# A nanobody against a UBP-type domain protein

The starting design is a 112-residue nanobody whose position on the target cannot be predicted with confidence. That target is a UBP-type domain-containing protein from Sporadotrichida. Structures and binding changes alike are computed here, not measured in the lab.

Starting design: EVQLVESGGGLVQAGGSLRLSCVASGITISFSSMAWYRQPPGNERDWVATIFPLLTLYADSVKGRFTVSRDNAKNTLYLQMNSLEPEDTATYYCWDNARDIWGQGTLVTVSS

Target: MGGFAAVYPKTDCPHCVPENIKPLAEMIASGKKVTDPCTQCQVGGEVWLCLTCAEVHCSRYVEGHMALHNASEGHPLVFSFADFSYWCYICDSYVIHATLNHHKEGAAECFYKQKFGAESDADAIIQKMRESKHEPKDE

Predicted complex (target, then binder):
């Protein structure tokens, strides 16, 4: 990844604001999968998901297409399909931030189960995410 | 209710080892981003290590001596501390990123 051994995860990244972050649950409900490949070179695994626009591009350890995406679009925040970390290209750091709280909606769990072969469990999570847009069923 | 409970602290001689535990309830830690922090006496809380589901990052001061691991069956996060130094004396806290919840802390004292 872009982090170095001395990298301190940033907890006050100013770019972790709602305008930069599309909820992962919405992306998953629309069909995004942890197995989606880089849109430019079709490599899988060592790829990032752009948190602003949901595009998937490979890391600097492959062809660096996500870095090019950042340079051209200015979208700073990405989520790793390889290791589920968060990175900010502007801060040049791994980030941890409350705005990146996706697992309340089951998103990180869903990607984890997709990655490790528990696909029926992942499908159940996706179903719940889609149903969460409905009002309570009973009174 | 989400709750984190640390244990395993105590008095240990320099060069010794301890393993800290953080038992979680109300969350499934295998999918969580979590961290260990420590607060030396009279000082601010310092970052020790962060664990994302598939990646662990360490502070330079503990790299090679401390190891974070998870036991998903026990829903427990561990901090294995080896080659302890007096400068490692602190109250150690585990932290859950998603809910911004801290445990109560466990005191580690390293005597020279």
């Amino acid at each position: 990844m872009g982090g170095f051994a001395a990298v301190y995860p940033k907890t006050d990244c100013p770019h972790c604001v709602p305008e930069n972050i599309k909820p992962l649950a919405e992306m998953i409900a629309s069909g995004k999968k942890v197995t989606d490949p880089c849109t430019q070179c079709q490599v899988g695994g060592e790829v990032w998901l752009c948190l602003t626009c949901a595009e998937v591009h490979c890391s600097r350890y492959v062809e660096g297409h996500m870095a090019l995406h950042n340079a051209s679009e200015g979208h700073p925040l990405v989520f790793s399909f390889a290791d589920f970390s968060y990175w900010c290209y502007i801060c040049d750091s791994y980030v941890i931030h409350a705005t990146l709280n996706h697992h309340k909606e089951g998103a990180a769990e869903c990607f984890y189960k997709q990655k490790f072969g528990a696909e029926s469990d992942a499908d159940a999570i996706i179903q719940k995410m889609r149903e969460s847009k409905h009002e309570p069923k009973d009174e | 209710e989400v709750q984190l409970v640390e244990s395993g602290g105590g008095l240990v001689q320099a060069g010794g080892s301890l393993r800290l535990s953080c038992v979680a309830s109300g969350i499934t830690i295998s999918f969580s981003s979590m961290a260990w922090y420590r607060q030396p006496p009279g000082n601010e809380r310092d970052w020790v290590a962060t664990i994302f589901p598939l990646l662990t990052l360490y502070a330079d001061s503990v790299k090679g001596r401390f190891t974070v691991s998870r036991d998903n069956a026990k829903n427990t996060l561990y901090l294995q501390m080896n080659s302890l130094e007096p400068e490692d004396t602190a109250t150690y806290y585990c932290w859950d990123n998603a809910r911004d919840i801290w445990g109560q802390g466990t005191l580690v004292t390293v005597s020279s």

Residues are numbered sequentially along each chain, not by an antibody scheme. Each round edits the best binder so far, called the reference, and is compared with it.

## CDR2 and neighboring CDR1

Round 1 makes L55P in CDR2, and computed binding goes down. Proline restricts the backbone and has no amide hydrogen to donate, which may not suit this loop. Neither version has a reliable pose, so contacts cannot confirm that.

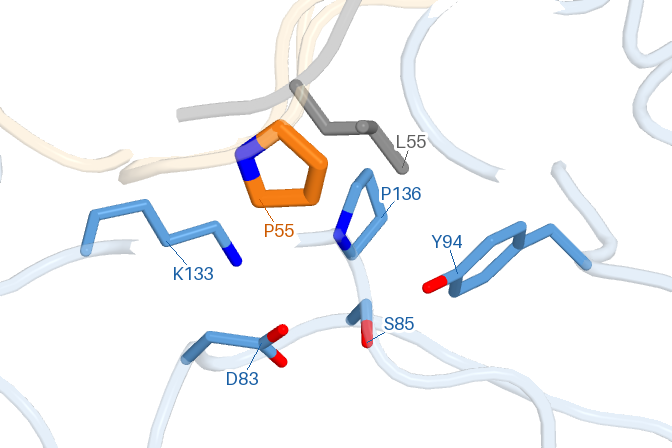
L55P near target D83, S85 and Y94, with the old side chain gray, the new one orange and target residues blue. Here and below, any dashes link polar atoms that lie close in one sampled model; only those that persist from model to model count as bonds in the text.

Round 2 tries F52G, also in CDR2, which lowers computed binding. Glycine removes an aromatic ring and adds flexibility. Either might matter, but the binder's placement remains uncertain.

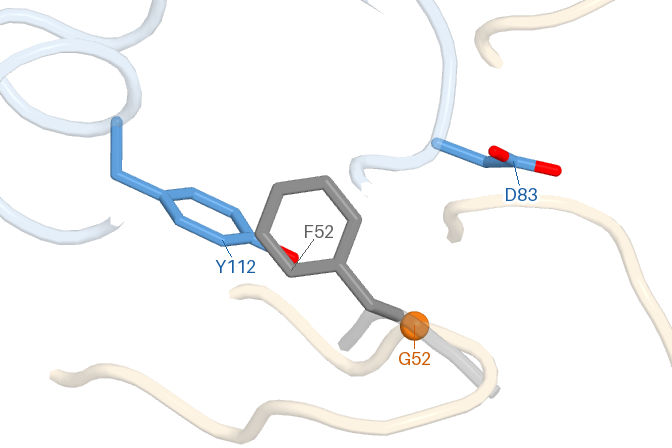
F52G with target D83 and Y112, the old binder overlaid on the new pose.

Round 3 combines S30D+P53V+L55F, and computed binding falls. CDR1 gains a negative charge, while CDR2 loses a rigid proline and gains a bulky ring. With no trustworthy contacts, the loss cannot be assigned to one edit.

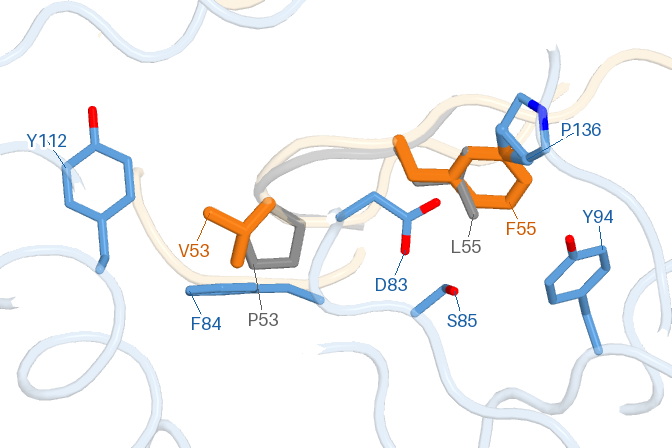
L55F and P53V near target D83, F84 and Y94, the old binder overlaid on the new pose.

In round 4, F52V sends computed binding down. The pose is still unresolved, but the results for valine and glycine suggest that shrinking this side chain is costly.

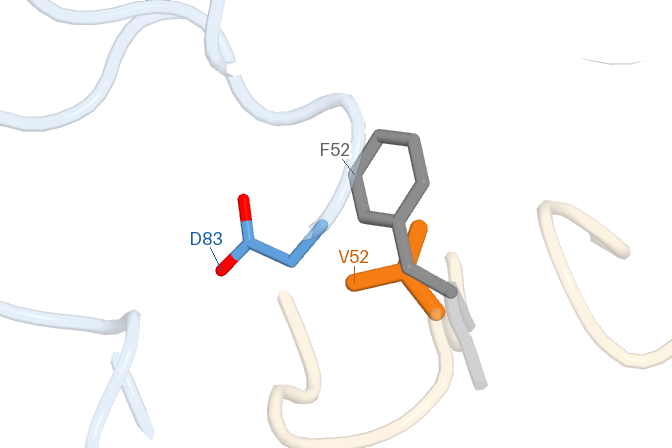
F52V beside target D83, the old binder overlaid on the new pose.

Round 5 brings L57R to CDR2, and computed binding decreases. A long, charged side chain replaces a hydrophobic one, with no dependable contacts to explain the effect.

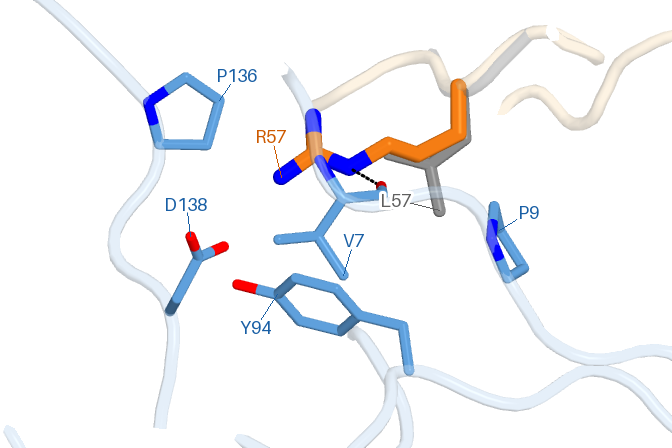
L57R near target P9, Y94 and P136, the old binder overlaid on the new pose.

With S30I+F31D+L54F in round 6, computed binding goes down. CDR1 gains a hydrophobic residue and trades a ring for an acid, while CDR2 gains a ring. The binder remains poorly located, and these effects cannot be separated.

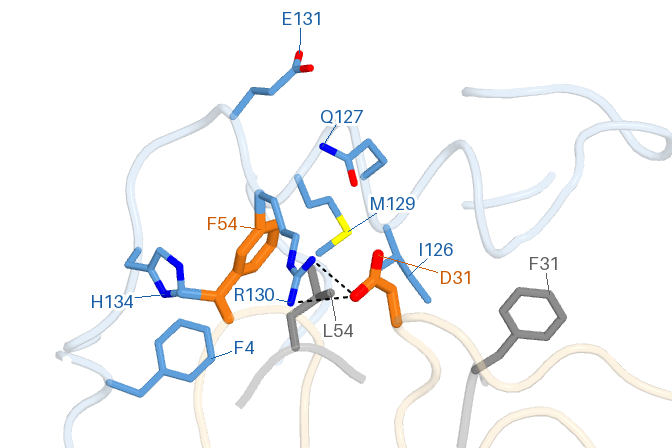
L54F and F31D with target residues including I126, M129 and R130.

Round 7 tests F52L, and computed binding drops. Contacts again offer no explanation. Leucine preserves much of phenylalanine's hydrophobic bulk, so the three substitutions here suggest that the ring's size or flat shape matters.

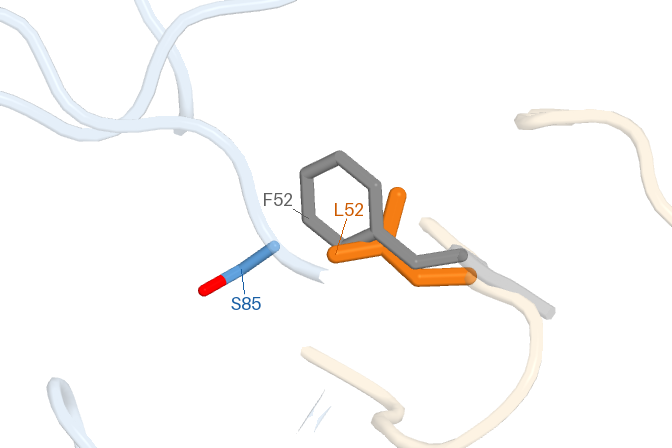
F52L beside target S85, the old binder overlaid on the new pose.

Round 8 makes L54I in CDR2, and computed binding goes up. The binder now has a credible pose, with its I54 against target D83, F84, K115 and F116. The two phenylalanines and the lysine's hydrocarbon stem offer a natural seat for an aliphatic side chain. Isoleucine is the same size as leucine but branches closer to the backbone, so the gain plausibly comes from shape or loop conformation. L54I is carried forward in the new reference.

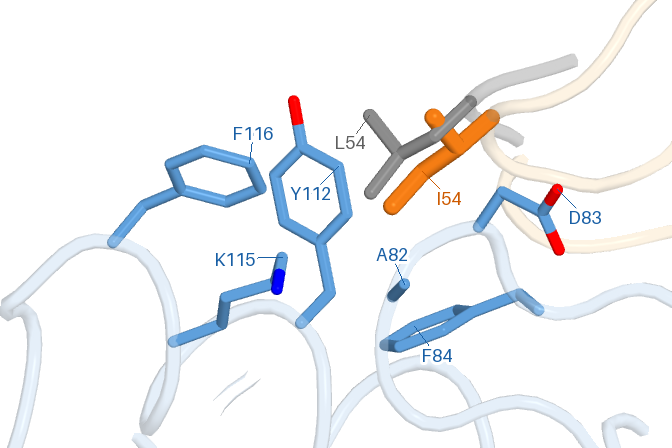
L54I among target D83, F84, K115 and F116.

## CDR3 alongside the other loops

Round 9 applies L57V+W95M+A98T, and computed binding falls steeply. In the reference, binder L57 rests against target P9 and Y94. In CDR3, W95 lies on target I96, and binder A98 grazes target N101 and H103. The variant cannot be placed reliably. Smaller side chains at 57 and 95 may weaken two hydrophobic contacts at once, though no edit is isolated.

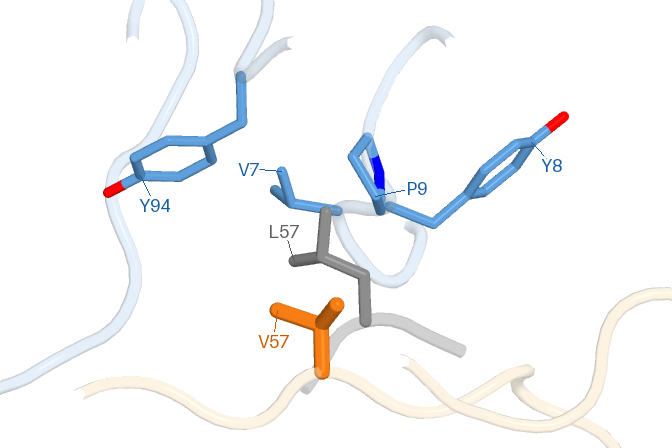
L57V near target V7, Y8, P9 and Y94.

Round 10 tries F31R+S32F+R99N, with a large drop in computed binding. Beforehand, binder F31 sits against the helical target residues A108, E109 and Y112, binder S32 hydrogen-bonds to target H103, and binder R99 lies near the similarly charged target K104. Afterwards, the pose is uncertain. Removing that repulsion would be expected to help, so suspicion falls on CDR1, which loses a ring at 31 and may be crowded at 32.

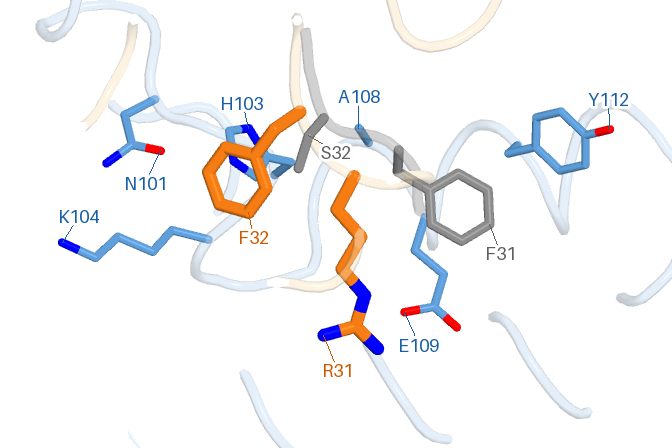
F31R and S32F near target H103, E109 and Y112, the variant overlaid on the reference pose.

In round 11, F31R+S32F+N97L takes computed binding far down. The binder again has no dependable placement. Besides repeating the CDR1 pair, this removes binder N97, which touches target I96 and hydrogen-bonds to the backbone of target H97. A leucine side chain cannot make that bond. The shared pair is a likely cause of both losses, though its members remain unseparated.

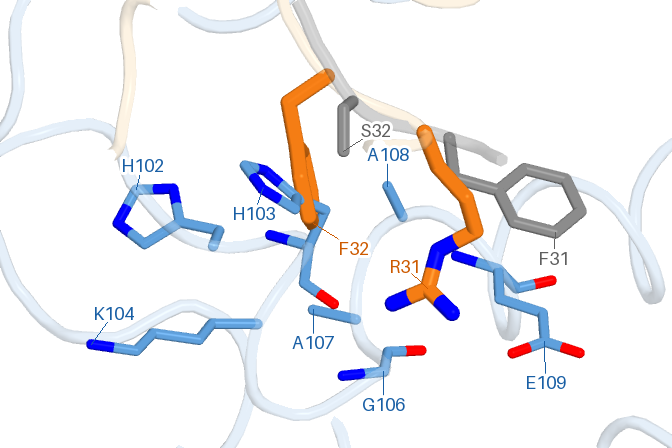
F31R and S32F near target H103, A108 and E109, the variant overlaid on the reference pose.

Round 12 introduces S32N+L55D+R99K, and computed binding goes down sharply. In the reference, binder L55 lies against target D83 and Y94, and its backbone hydrogen-bonds to that of D83. Aspartate would put one acid beside another while giving up hydrophobic contact, which may explain why the pose becomes unreliable. Asparagine at 32 could also disturb the bond to target H103, and lysine at 99 keeps the positive charge.

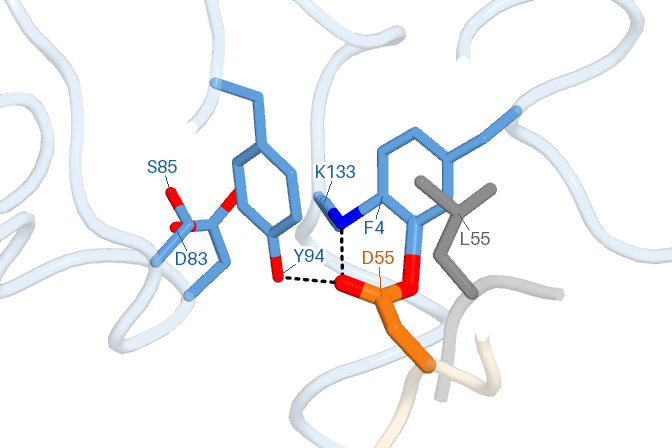
L55D near target D83, S85 and Y94.

Round 13 makes S32A+N97S+R99L, and computed binding rises greatly. Binder A32 gives up serine's hydrogen bond and only brushes target H103. Binder S97 keeps the contact with target I96 and hydrogen-bonds to target N101 instead of the H97 backbone. Binder L99 settles against target H103, removing the positive charge near target K104. Elsewhere, binder I54 loses touch with target K115.

Trading repulsion for a nonpolar contact is an attractive explanation, but the credit belongs to the set. All three edits join L54I in the reference.

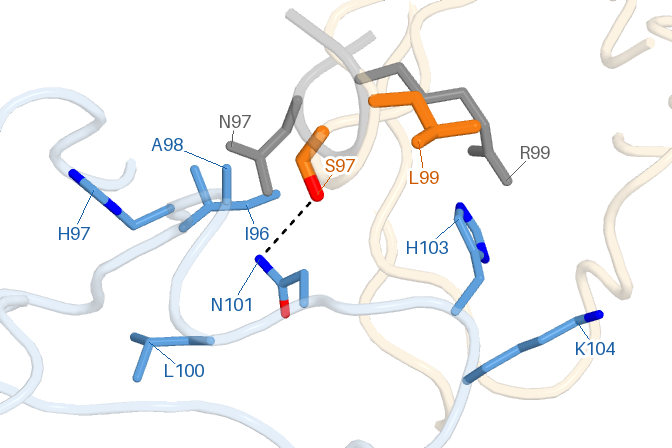
N97S and R99L with target I96, N101, H103 and K104.

## The CDR2 flank and the CDR1 helix contact

Round 14 tests L57D, and computed binding plunges. Binder L57 touches target P9, Y94 and P136 in the reference, whereas the aspartate variant has no clear pose. Two prolines and a tyrosine ring offer little to compensate a charge for losing its surrounding water. Since arginine also fared worse in round 5, this site probably prefers a hydrophobic residue to either charge.

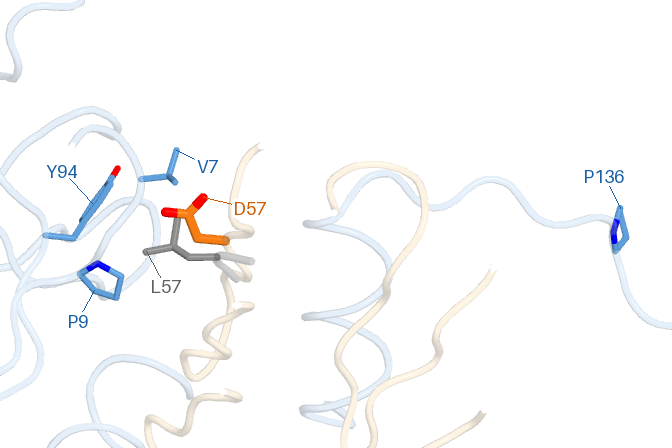
L57D near target V7, P9, Y94 and P136.

Round 15 combines F31R+A32L+T56P, and computed binding goes down a long way. Binder R31 keeps the contacts with target E109 and Y112 and forms a salt bridge to E109, but loses A108. Binder L32 meets target H103 more fully than alanine does, and position 56 shifts from target R130 to I126. Binder F52 also reaches target Y94, and binder R70 gains a backbone hydrogen bond with target D123.

These contacts do not readily explain the loss. The missing ring, crowding at 32 or strain from proline could each contribute. Added contacts, even a salt bridge, need not improve predicted binding.

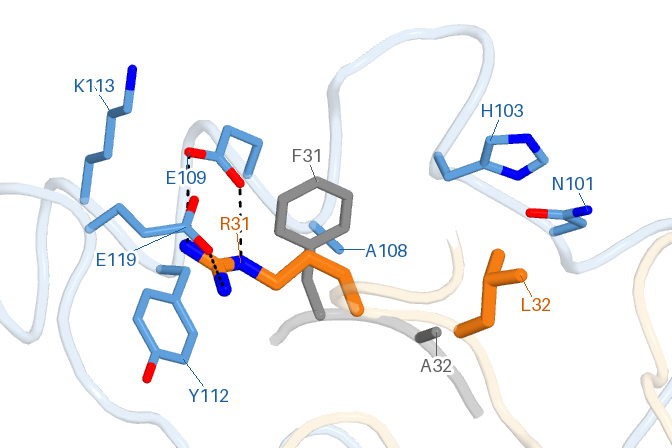
F31R and A32L near target H103, A108, E109 and Y112.

## The whole interface

The best design comes from round 13 and carries S32A+L54I+N97S+R99L. Its computed binding is far above that of the start, and its interface is predicted with moderate confidence.

Final design: EVQLVESGGGLVQAGGSLRLSCVASGITISFASMAWYRQPPGNERDWVATIFPILTLYADSVKGRFTVSRDNAKNTLYLQMNSLEPEDTATYYCWDSALDIWGQGTLVTVSS

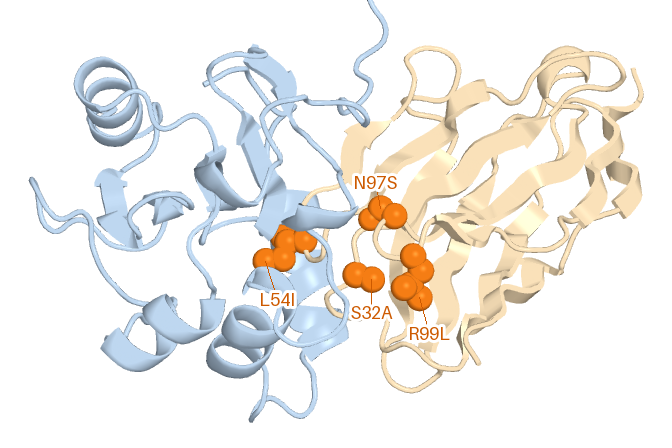
The final complex, with the target pale blue, the binder pale orange and side chains that differ from the start as orange spheres.

The predictions favor a hydrophobic CDR2. Binder I54 fits against target F84, F116 and I126, and is the only edit shown to help on its own. Phenylalanine is preferred at 52, against target S85 and Y86. Leucine suits both 55, where the backbone pairs with target D83, and 57, beside target P9, Y94 and P136.

In CDR1, they favor aromatic F31 against target A108, E109 and Y112, with a small residue at 32. In CDR3, they favor small, polar S97 by target I96 and N101, and uncharged L99 on target H103. These preferences rest on combined edits and are less certain. The framework adds untested contacts, including binder W47 on target V7, Y8 and P9, and a salt bridge from binder K63 to target E135.

The predictions argue against charge at binder position 57, smaller side chains at 52 and proline at 55. More tentatively, they disfavor an acid at 55, arginine at 31 paired with bulk at 32, and a positive charge at 99 beside target K104.